User: The target is a DUF104 domain-containing protein from Actinomycetota.
Target sequence: MSLRGHTIEQTATLPDGRHVTVHVGVPEDPYIPRRELETVDVELHAGGRVLAAVNTVLDPDQESEALQLAREIKKGLESGELKPTASSIEPLADTLR
Starting antibody Fv, numbered sequentially along each chain: VH: QVQLVQSGAEVKKPGASVKVSCKASGYTLAKRISSWVRQAPGQGLEWMGWIYAKKGKTSYNQKLQGRVTMTTDTSTSTAYMELRSLRSDDTAVYYCARLEFARGFSLSYWGQGTLVTVSS VL: DIVMTQSPDSLAVSLGERATINCKSSQSLYYSGNGKSYLTWYQQKPGQPPKLLIYWAYVRESGVPDRFSGSGSGTDFTLTISSLQAEDVAVYYCQSVYNGKITFGQGTKLEIK

Computed backbone of the complex, before any changes:
């Protein structure tokens, strides 16, 4: 299964009670078809709004690595080790597996 | 660390061509979109085009009348912009930037700029 | 091609006061497929390249202070600086993407009153 067909989602409850959804996948783009995109991105959402987006080093066929990344971001957000910001999650998203 | 380092300033005569280089480090150039923007002295920003090297796709500003060509050399991690048939109103600072289609086609990282002066 | 029009062309605002810059697009920048408006804001100081502030109309880039905010959807967009600081003196540009082509607004010069 490929990240071009679906997005991995994990929901984190932060220490302050906010609910943040972690999305990992190949983005939707109005100008470049999803089948032609070669990047996997993380988006953080709360209350129907985007909080942050970062690129990862992952390829679209790396579903298990993307799931692991989403779970690690969720865990870090829930513990308070990560903030729901691009700068806080970018080092983890840059990890190549 | 993402860094874009451009070639040095150039002085050209009308009718000549210029090719500006942009060496990328801290990321894989072929997996990203490179964009070029210029700014004439005292003027605003003018988008010139972008190139997605992995897919062989380009998009150019039509106002440049087909005078621009963008290429990459992935072996040297370098993007190039060539502007032909130069005119005096092509005098500008030329910037390369990394285009973030994952962040709304925003230009997140910029080179330092290359002054190109076109004078008789 | 689309037209991006900023207003005002210049403004002067006292330190600590609110600055508001508007950007209007001749075409809607909203993509219903993902619910995002493709409008970006940049800050440029003399002698420097532009700096990305806000993308998708309202999302702050990492490192951008909370006093910067973006709003709007479709064709009408606003950049707001809630409490102007001396270092915010710059030219501000909006940027669109439409049919894979990028267009900048003409810029808005912000000065201290």

Model: All structures and outcomes here are computed predictions, with no experimental check.

User: Does heavy-chain R32M, in CDR-H1, favour or disfavour binding?

Model: It is predicted to favour binding and becomes the reference. The arginine hydrogen-bonds to target N55, whereas methionine only grazes target T39. However, heavy-chain I33 now meets target I32 and heavy-chain A102 meets target P27, so the benefit may come from neighbours settling into nonpolar contacts.

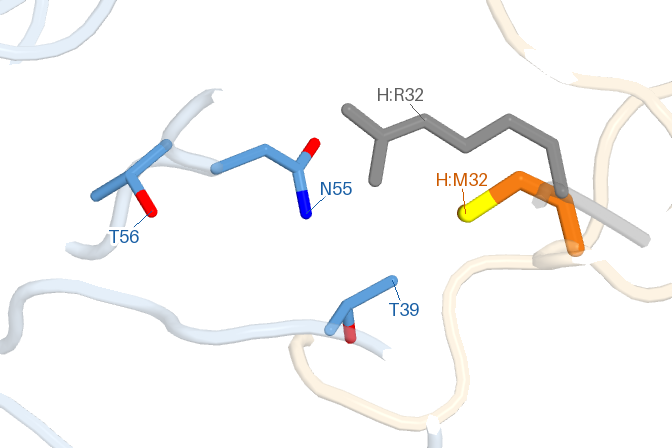
Heavy-chain R32M near target T39, N55 and T56, with the old side chain gray, the new one orange and target residues blue. The close-ups each come from a single predicted structure, whose polar contacts are dashed; the discussion ignores those that don't recur across predictions.

User: Do heavy-chain K55Y and light-chain K36R together weaken the hold on the target?

Model: No, the modelled hold becomes firmer, and both join the reference. In CDR-H2, tyrosine replaces a salt bridge to target E38 with a hydrogen bond and lies against target E36 and E38. In CDR-L1, arginine keeps the salt bridge to target E43. Nearby contacts also shift, and neither substitution can be credited alone.

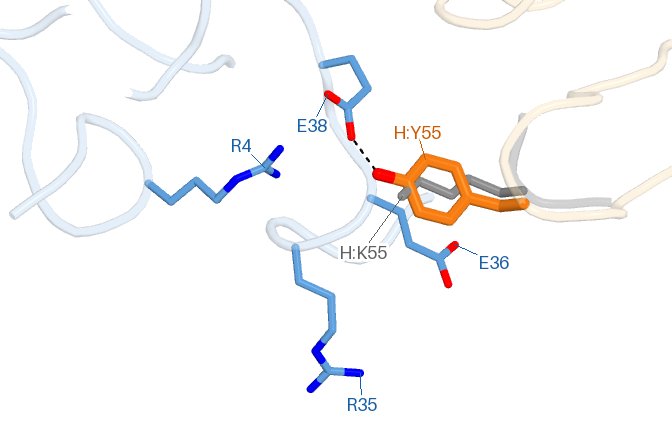
Heavy-chain K55Y with target R4, R35, E36 and E38.

User: What affinity change is expected for heavy-chain Y52F with heavy-chain F101I?

Model: None to speak of is expected, so the reference stays. Without its hydroxyl, CDR-H2 position 52 loses a hydrogen bond to the target E36 backbone. In CDR-H3, isoleucine still covers target I32 and L37 and adds D29, suggesting that this greasy patch accepts more than one hydrophobic shape.

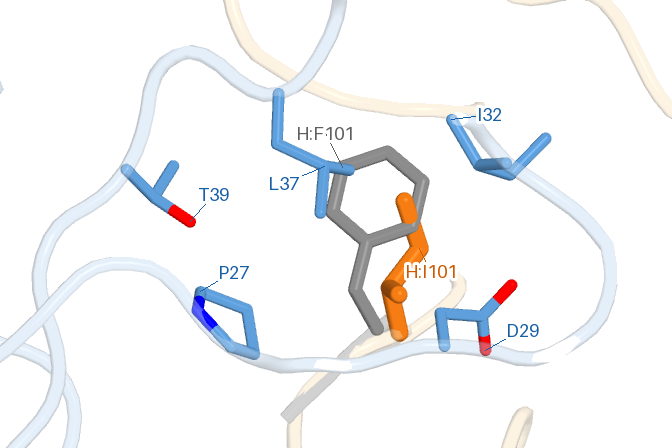
Heavy-chain F101I with target P27, D29, I32, L37 and T39.

User: How does heavy-chain Y52F with light-chain Y98Q affect binding?

Model: The pair is predicted to disfavour binding strongly and is dropped. Heavy-chain F52 again lacks the backbone bond, while CDR-L3 position 98 hardly reaches target Y31 with either side chain. The previous variant tolerates Y52F, which casts suspicion on Y98Q, but the contacts do not explain so large a loss.

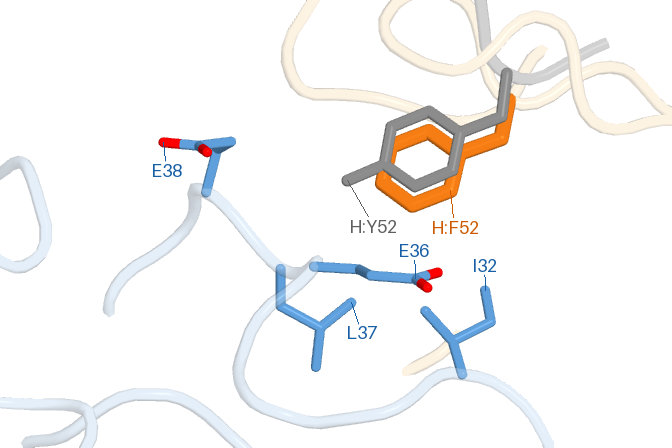
Heavy-chain Y52F with target I32, E36, L37 and E38.

User: Is the hold reduced by light-chain Y31Q with light-chain G100W?

Model: Yes, the predicted hold is reduced, so neither is kept. In CDR-L1, glutamine retains target P30 but trades contact with target E28 for a hydrogen bond to target Y31. In CDR-L3, tryptophan settles against target Y31 and I32. Its bulk may strain a loop suited to glycine, though the two effects cannot be separated.

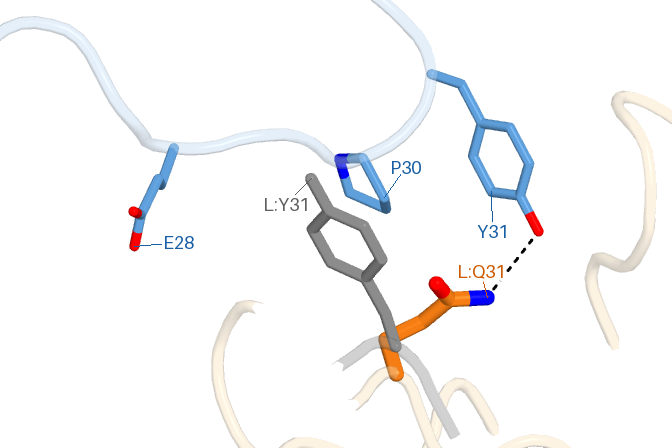
Light-chain Y31Q with target E28, P30 and Y31.

User: What happens to affinity with light-chain Y58V?

Model: A large decrease is expected, and the tyrosine stays. From CDR-L2 it rests against target R49 and hydrogen-bonds to the target V50 backbone. Valine makes no lasting contact, probably because it is too short and has no polar group to offer this strand.

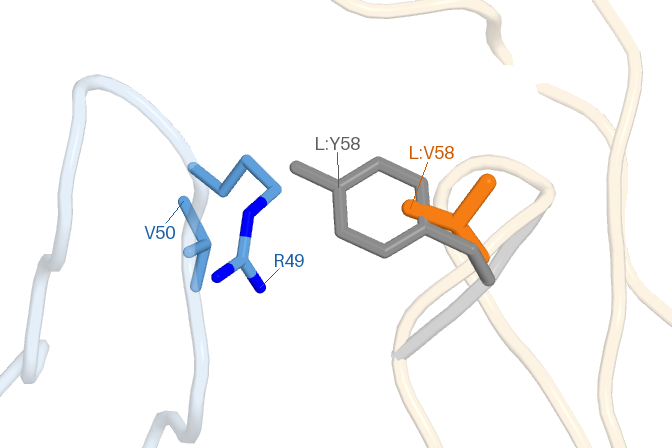
Light-chain Y58V with target R49 and V50.

User: Does light-chain S62R with light-chain N99F help or hinder binding?

Model: Neither, in the model, so the reference is unchanged. In CDR-L2, arginine turns a hydrogen bond to target E90 into a salt bridge, which may be worth little if exposed to water. CDR-L3 position 99 bonds to target Y31 through its backbone, and phenylalanine preserves that.

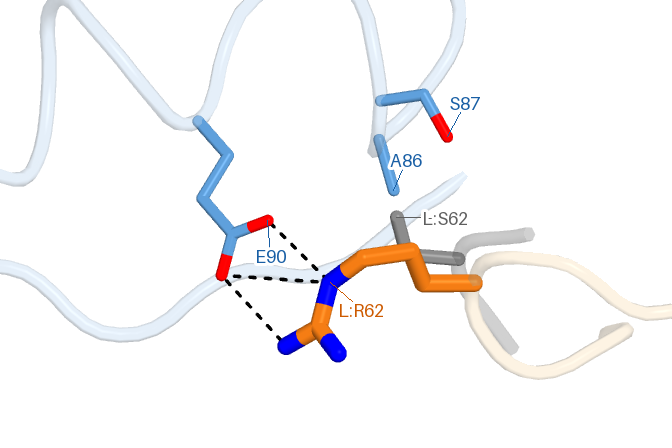
Light-chain S62R with target A86, S87 and E90.

User: Does heavy-chain R103W loosen the hold?

Model: No, the computed hold is essentially unaffected, and the arginine remains. This CDR-H3 position exchanges a hydrogen bond to target N55 for packing against target A53, and heavy-chain E100 also lets go of N55. The new nonpolar contact may offset those losses.

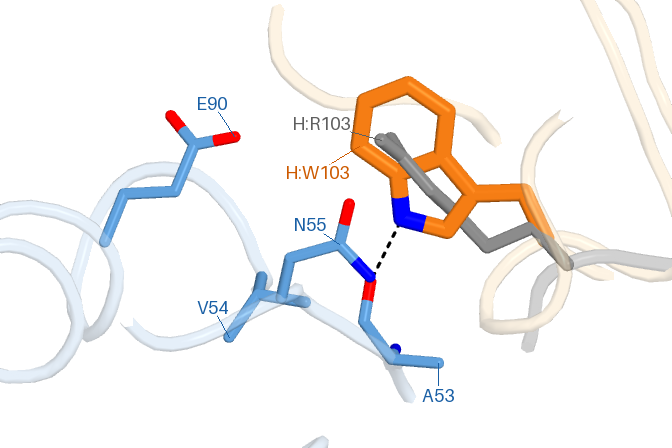
Heavy-chain R103W with target A53, V54, N55 and E90.

User: What is the expected affinity change for light-chain G33V?

Model: No real change is expected, and it is not adopted. Both residues merely brush target E28 from CDR-L1. Light-chain Y31 loses its contacts with E28, which suggests they contribute little.

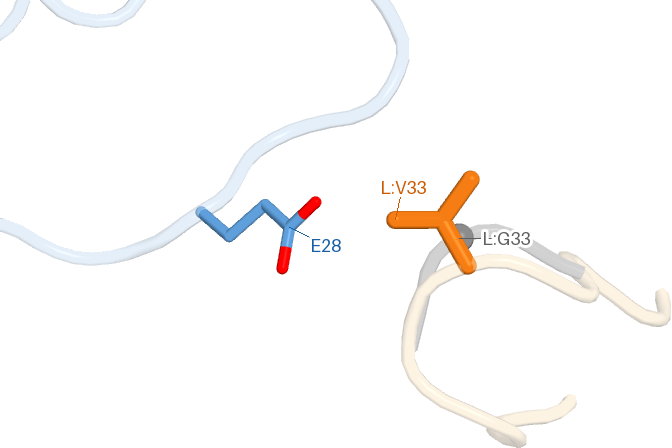
Light-chain G33V beside target E28.

User: Is light-chain Y31V favourable for binding?

Model: It is predicted to be neutral, so the reference stands. Valine gives up target E28 but still touches target P30, and light-chain Y58 gains packing with target V50. Losing E28 is therefore unlikely to explain the setback of light-chain Y31Q with G100W.

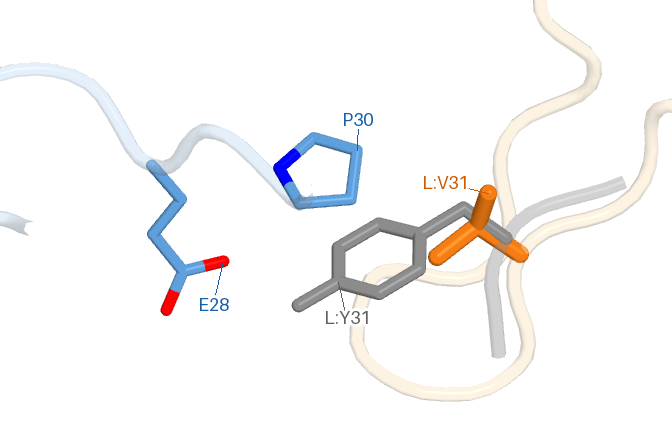
Light-chain Y31V with target E28 and P30.

User: Does heavy-chain K31L weaken the hold?

Model: Yes, the modelled hold weakens, so the lysine stays. It reaches from CDR-H1 to lie along target E38 and form a salt bridge with target D59. Leucine keeps neither contact, and neighbours lose their packing against target T39 and I32. A long, positive side chain seems to anchor the loop on this acidic surface.

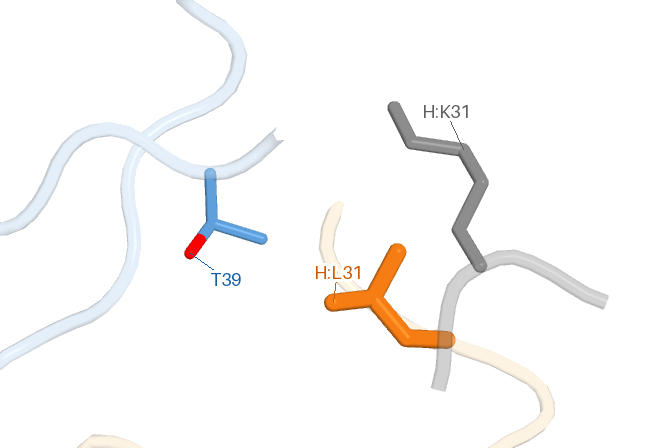
Heavy-chain K31L near target T39, with the old binder laid onto the new pose.

User: How is affinity expected to change with heavy-chain F105W?

Model: An increase is expected, and this variant becomes the reference. Tryptophan keeps the CDR-H3 packing against target D29, Y31 and I32 and adds a hydrogen bond to D29. Its ring NH, which phenylalanine lacks, plausibly suits a hydrophobic patch with an acidic rim. Heavy-chain Y55 also gains a bond to the target R35 backbone, although heavy-chain I33 and Y52 lose touch with target I32.

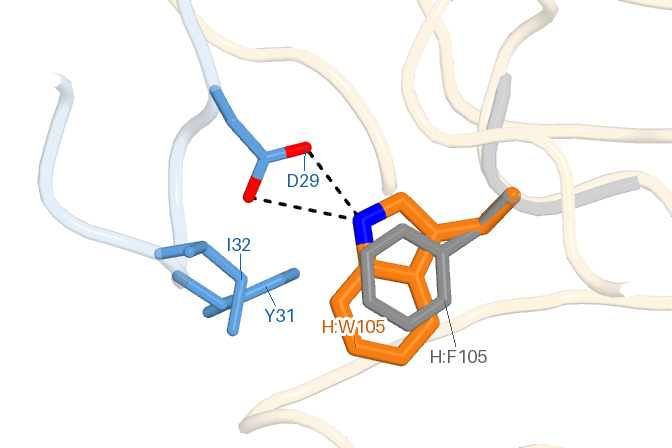
Heavy-chain F105W with target D29, Y31 and I32.

User: Does light-chain Y38E favour or disfavour binding?

Model: It is predicted to do neither and is not carried forward. Glutamate meets target P30 from CDR-L1 as tyrosine does, and light-chain R36 picks up target V50. An aromatic ring seems optional here.

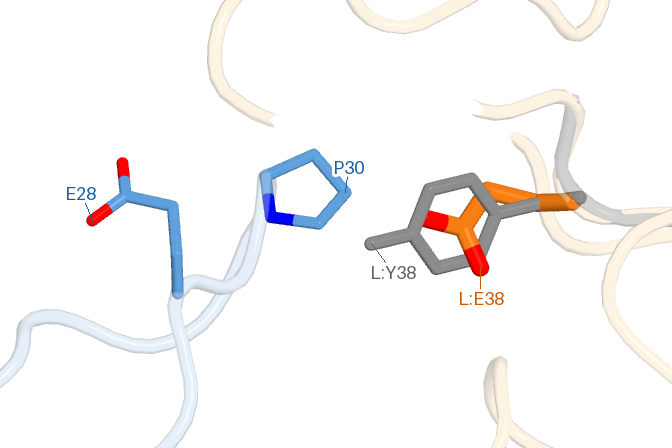
Light-chain Y38E with target E28 and P30.

User: Is the hold reduced by heavy-chain Y55H with light-chain Y58I?

Model: Yes, the computed hold is reduced, and both are discarded. Histidine keeps the contacts with target E36 and E38, shifting its backbone partner from R35 to E36. Isoleucine loses target R49 and V50, just as valine does at that position, making it the likelier cause.

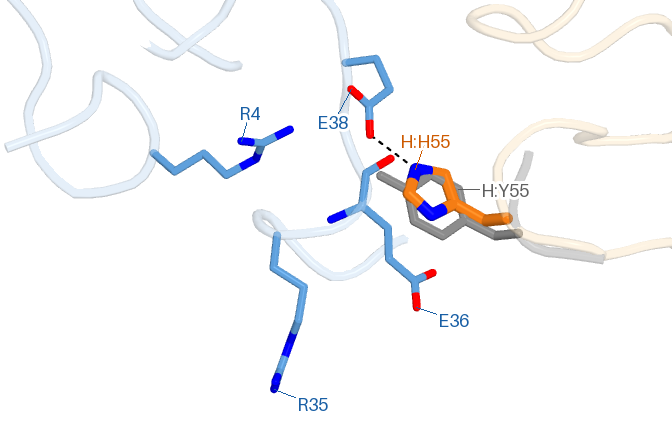
Heavy-chain Y55H with target R4, R35, E36 and E38.

User: What affinity change is expected for light-chain V59M?

Model: A decrease is expected, so the valine stays. Methionine extends this CDR-L2 contact from target V50 to L51 and A52, but light-chain Y55 loses its hydrogen bond to the target A53 backbone. The longer side chain may disturb how the loop sits on the strand.

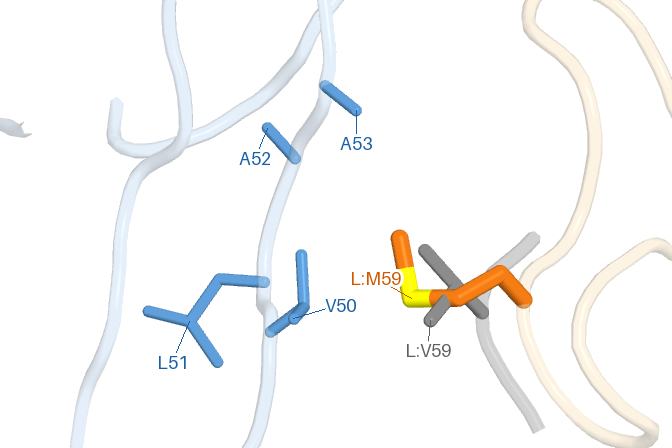
Light-chain V59M with target V50, L51, A52 and A53.

User: How does heavy-chain K54R with light-chain S62G bear on binding?

Model: The predicted effect is neutral, leaving the reference in place. In CDR-H2, arginine preserves the packing and salt bridge with target E38, so either positive residue seems to serve. Glycine loses the bond to target E90, perhaps offset by a new one from the light-chain G63 backbone to target S87.

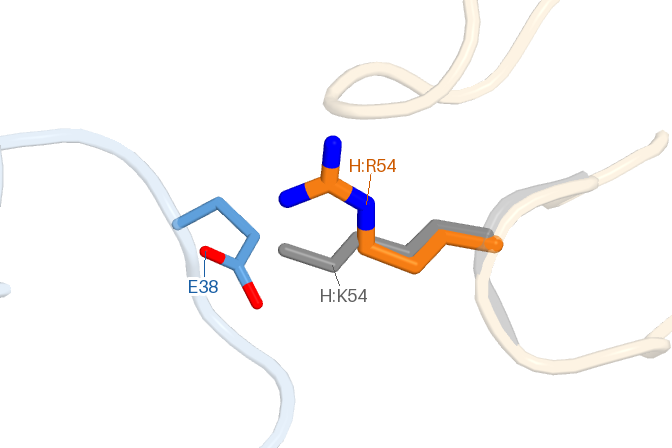
Heavy-chain K54R beside target E38.

User: Does heavy-chain W105D with light-chain Y55W loosen the hold?

Model: No, the modelled hold is about the same, and neither is adopted. Aspartate gives up the tryptophan's contacts and puts a negative charge near target D29. At light-chain framework position 55, tryptophan loses the bond to the target A53 backbone but packs against V50 and A53. Heavy-chain I33 and Y52 also regain target I32. These gains may compensate, so aspartate is not shown to be harmless alone.

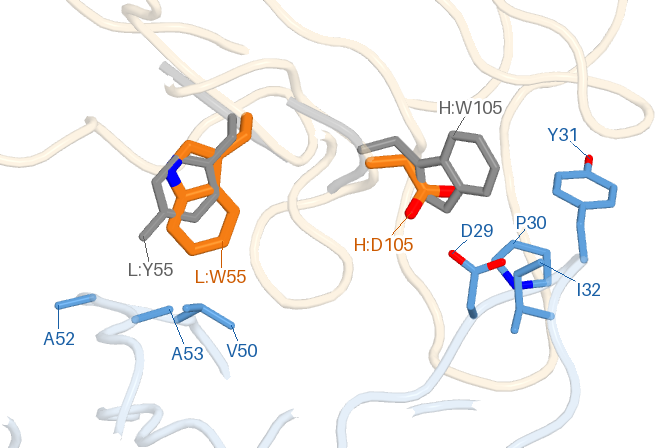
Heavy-chain W105D and light-chain Y55W with target D29, P30, Y31, I32, V50, A52 and A53.

User: Which design is best overall?

Model: The one carrying heavy-chain R32M, K55Y and F105W with light-chain K36R. It is predicted to bind far better than the starting design, with a confidently modelled interface.
Final sequence: VH: QVQLVQSGAEVKKPGASVKVSCKASGYTLAKMISSWVRQAPGQGLEWMGWIYAKYGKTSYNQKLQGRVTMTTDTSTSTAYMELRSLRSDDTAVYYCARLEFARGWSLSYWGQGTLVTVSS VL: DIVMTQSPDSLAVSLGERATINCKSSQSLYYSGNGRSYLTWYQQKPGQPPKLLIYWAYVRESGVPDRFSGSGSGTDFTLTISSLQAEDVAVYYCQSVYNGKITFGQGTKLEIK

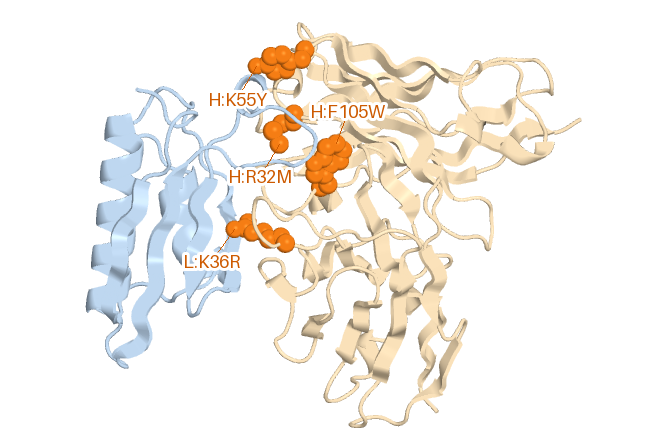
The final complex, with the target pale blue, the binder pale orange and side chains that differ from the start as orange spheres.

User: What does this target want from a binder?

Model: The predictions favour positive or hydrogen-bonding side chains facing its acidic residues: heavy-chain K31 for target D59, a positive heavy-chain residue 54 and Y55 for target E38, and light-chain R36 for target E43. On the target loop from D29 to L37, they favour a hydrophobic heavy-chain residue 101 and a tryptophan at 105 that both packs and donates a hydrogen bond. At heavy-chain 32, methionine is preferred to arginine.

Along the target strand from R49 to A53, they favour light-chain Y58 for its reach and hydrogen bonding, beside a compact V59. They argue against aliphatic residues at light-chain 58, a longer one at 59, and removing the charge at heavy-chain 31. Light-chain Y98Q and G100W also warrant caution, although each appears only in a pair.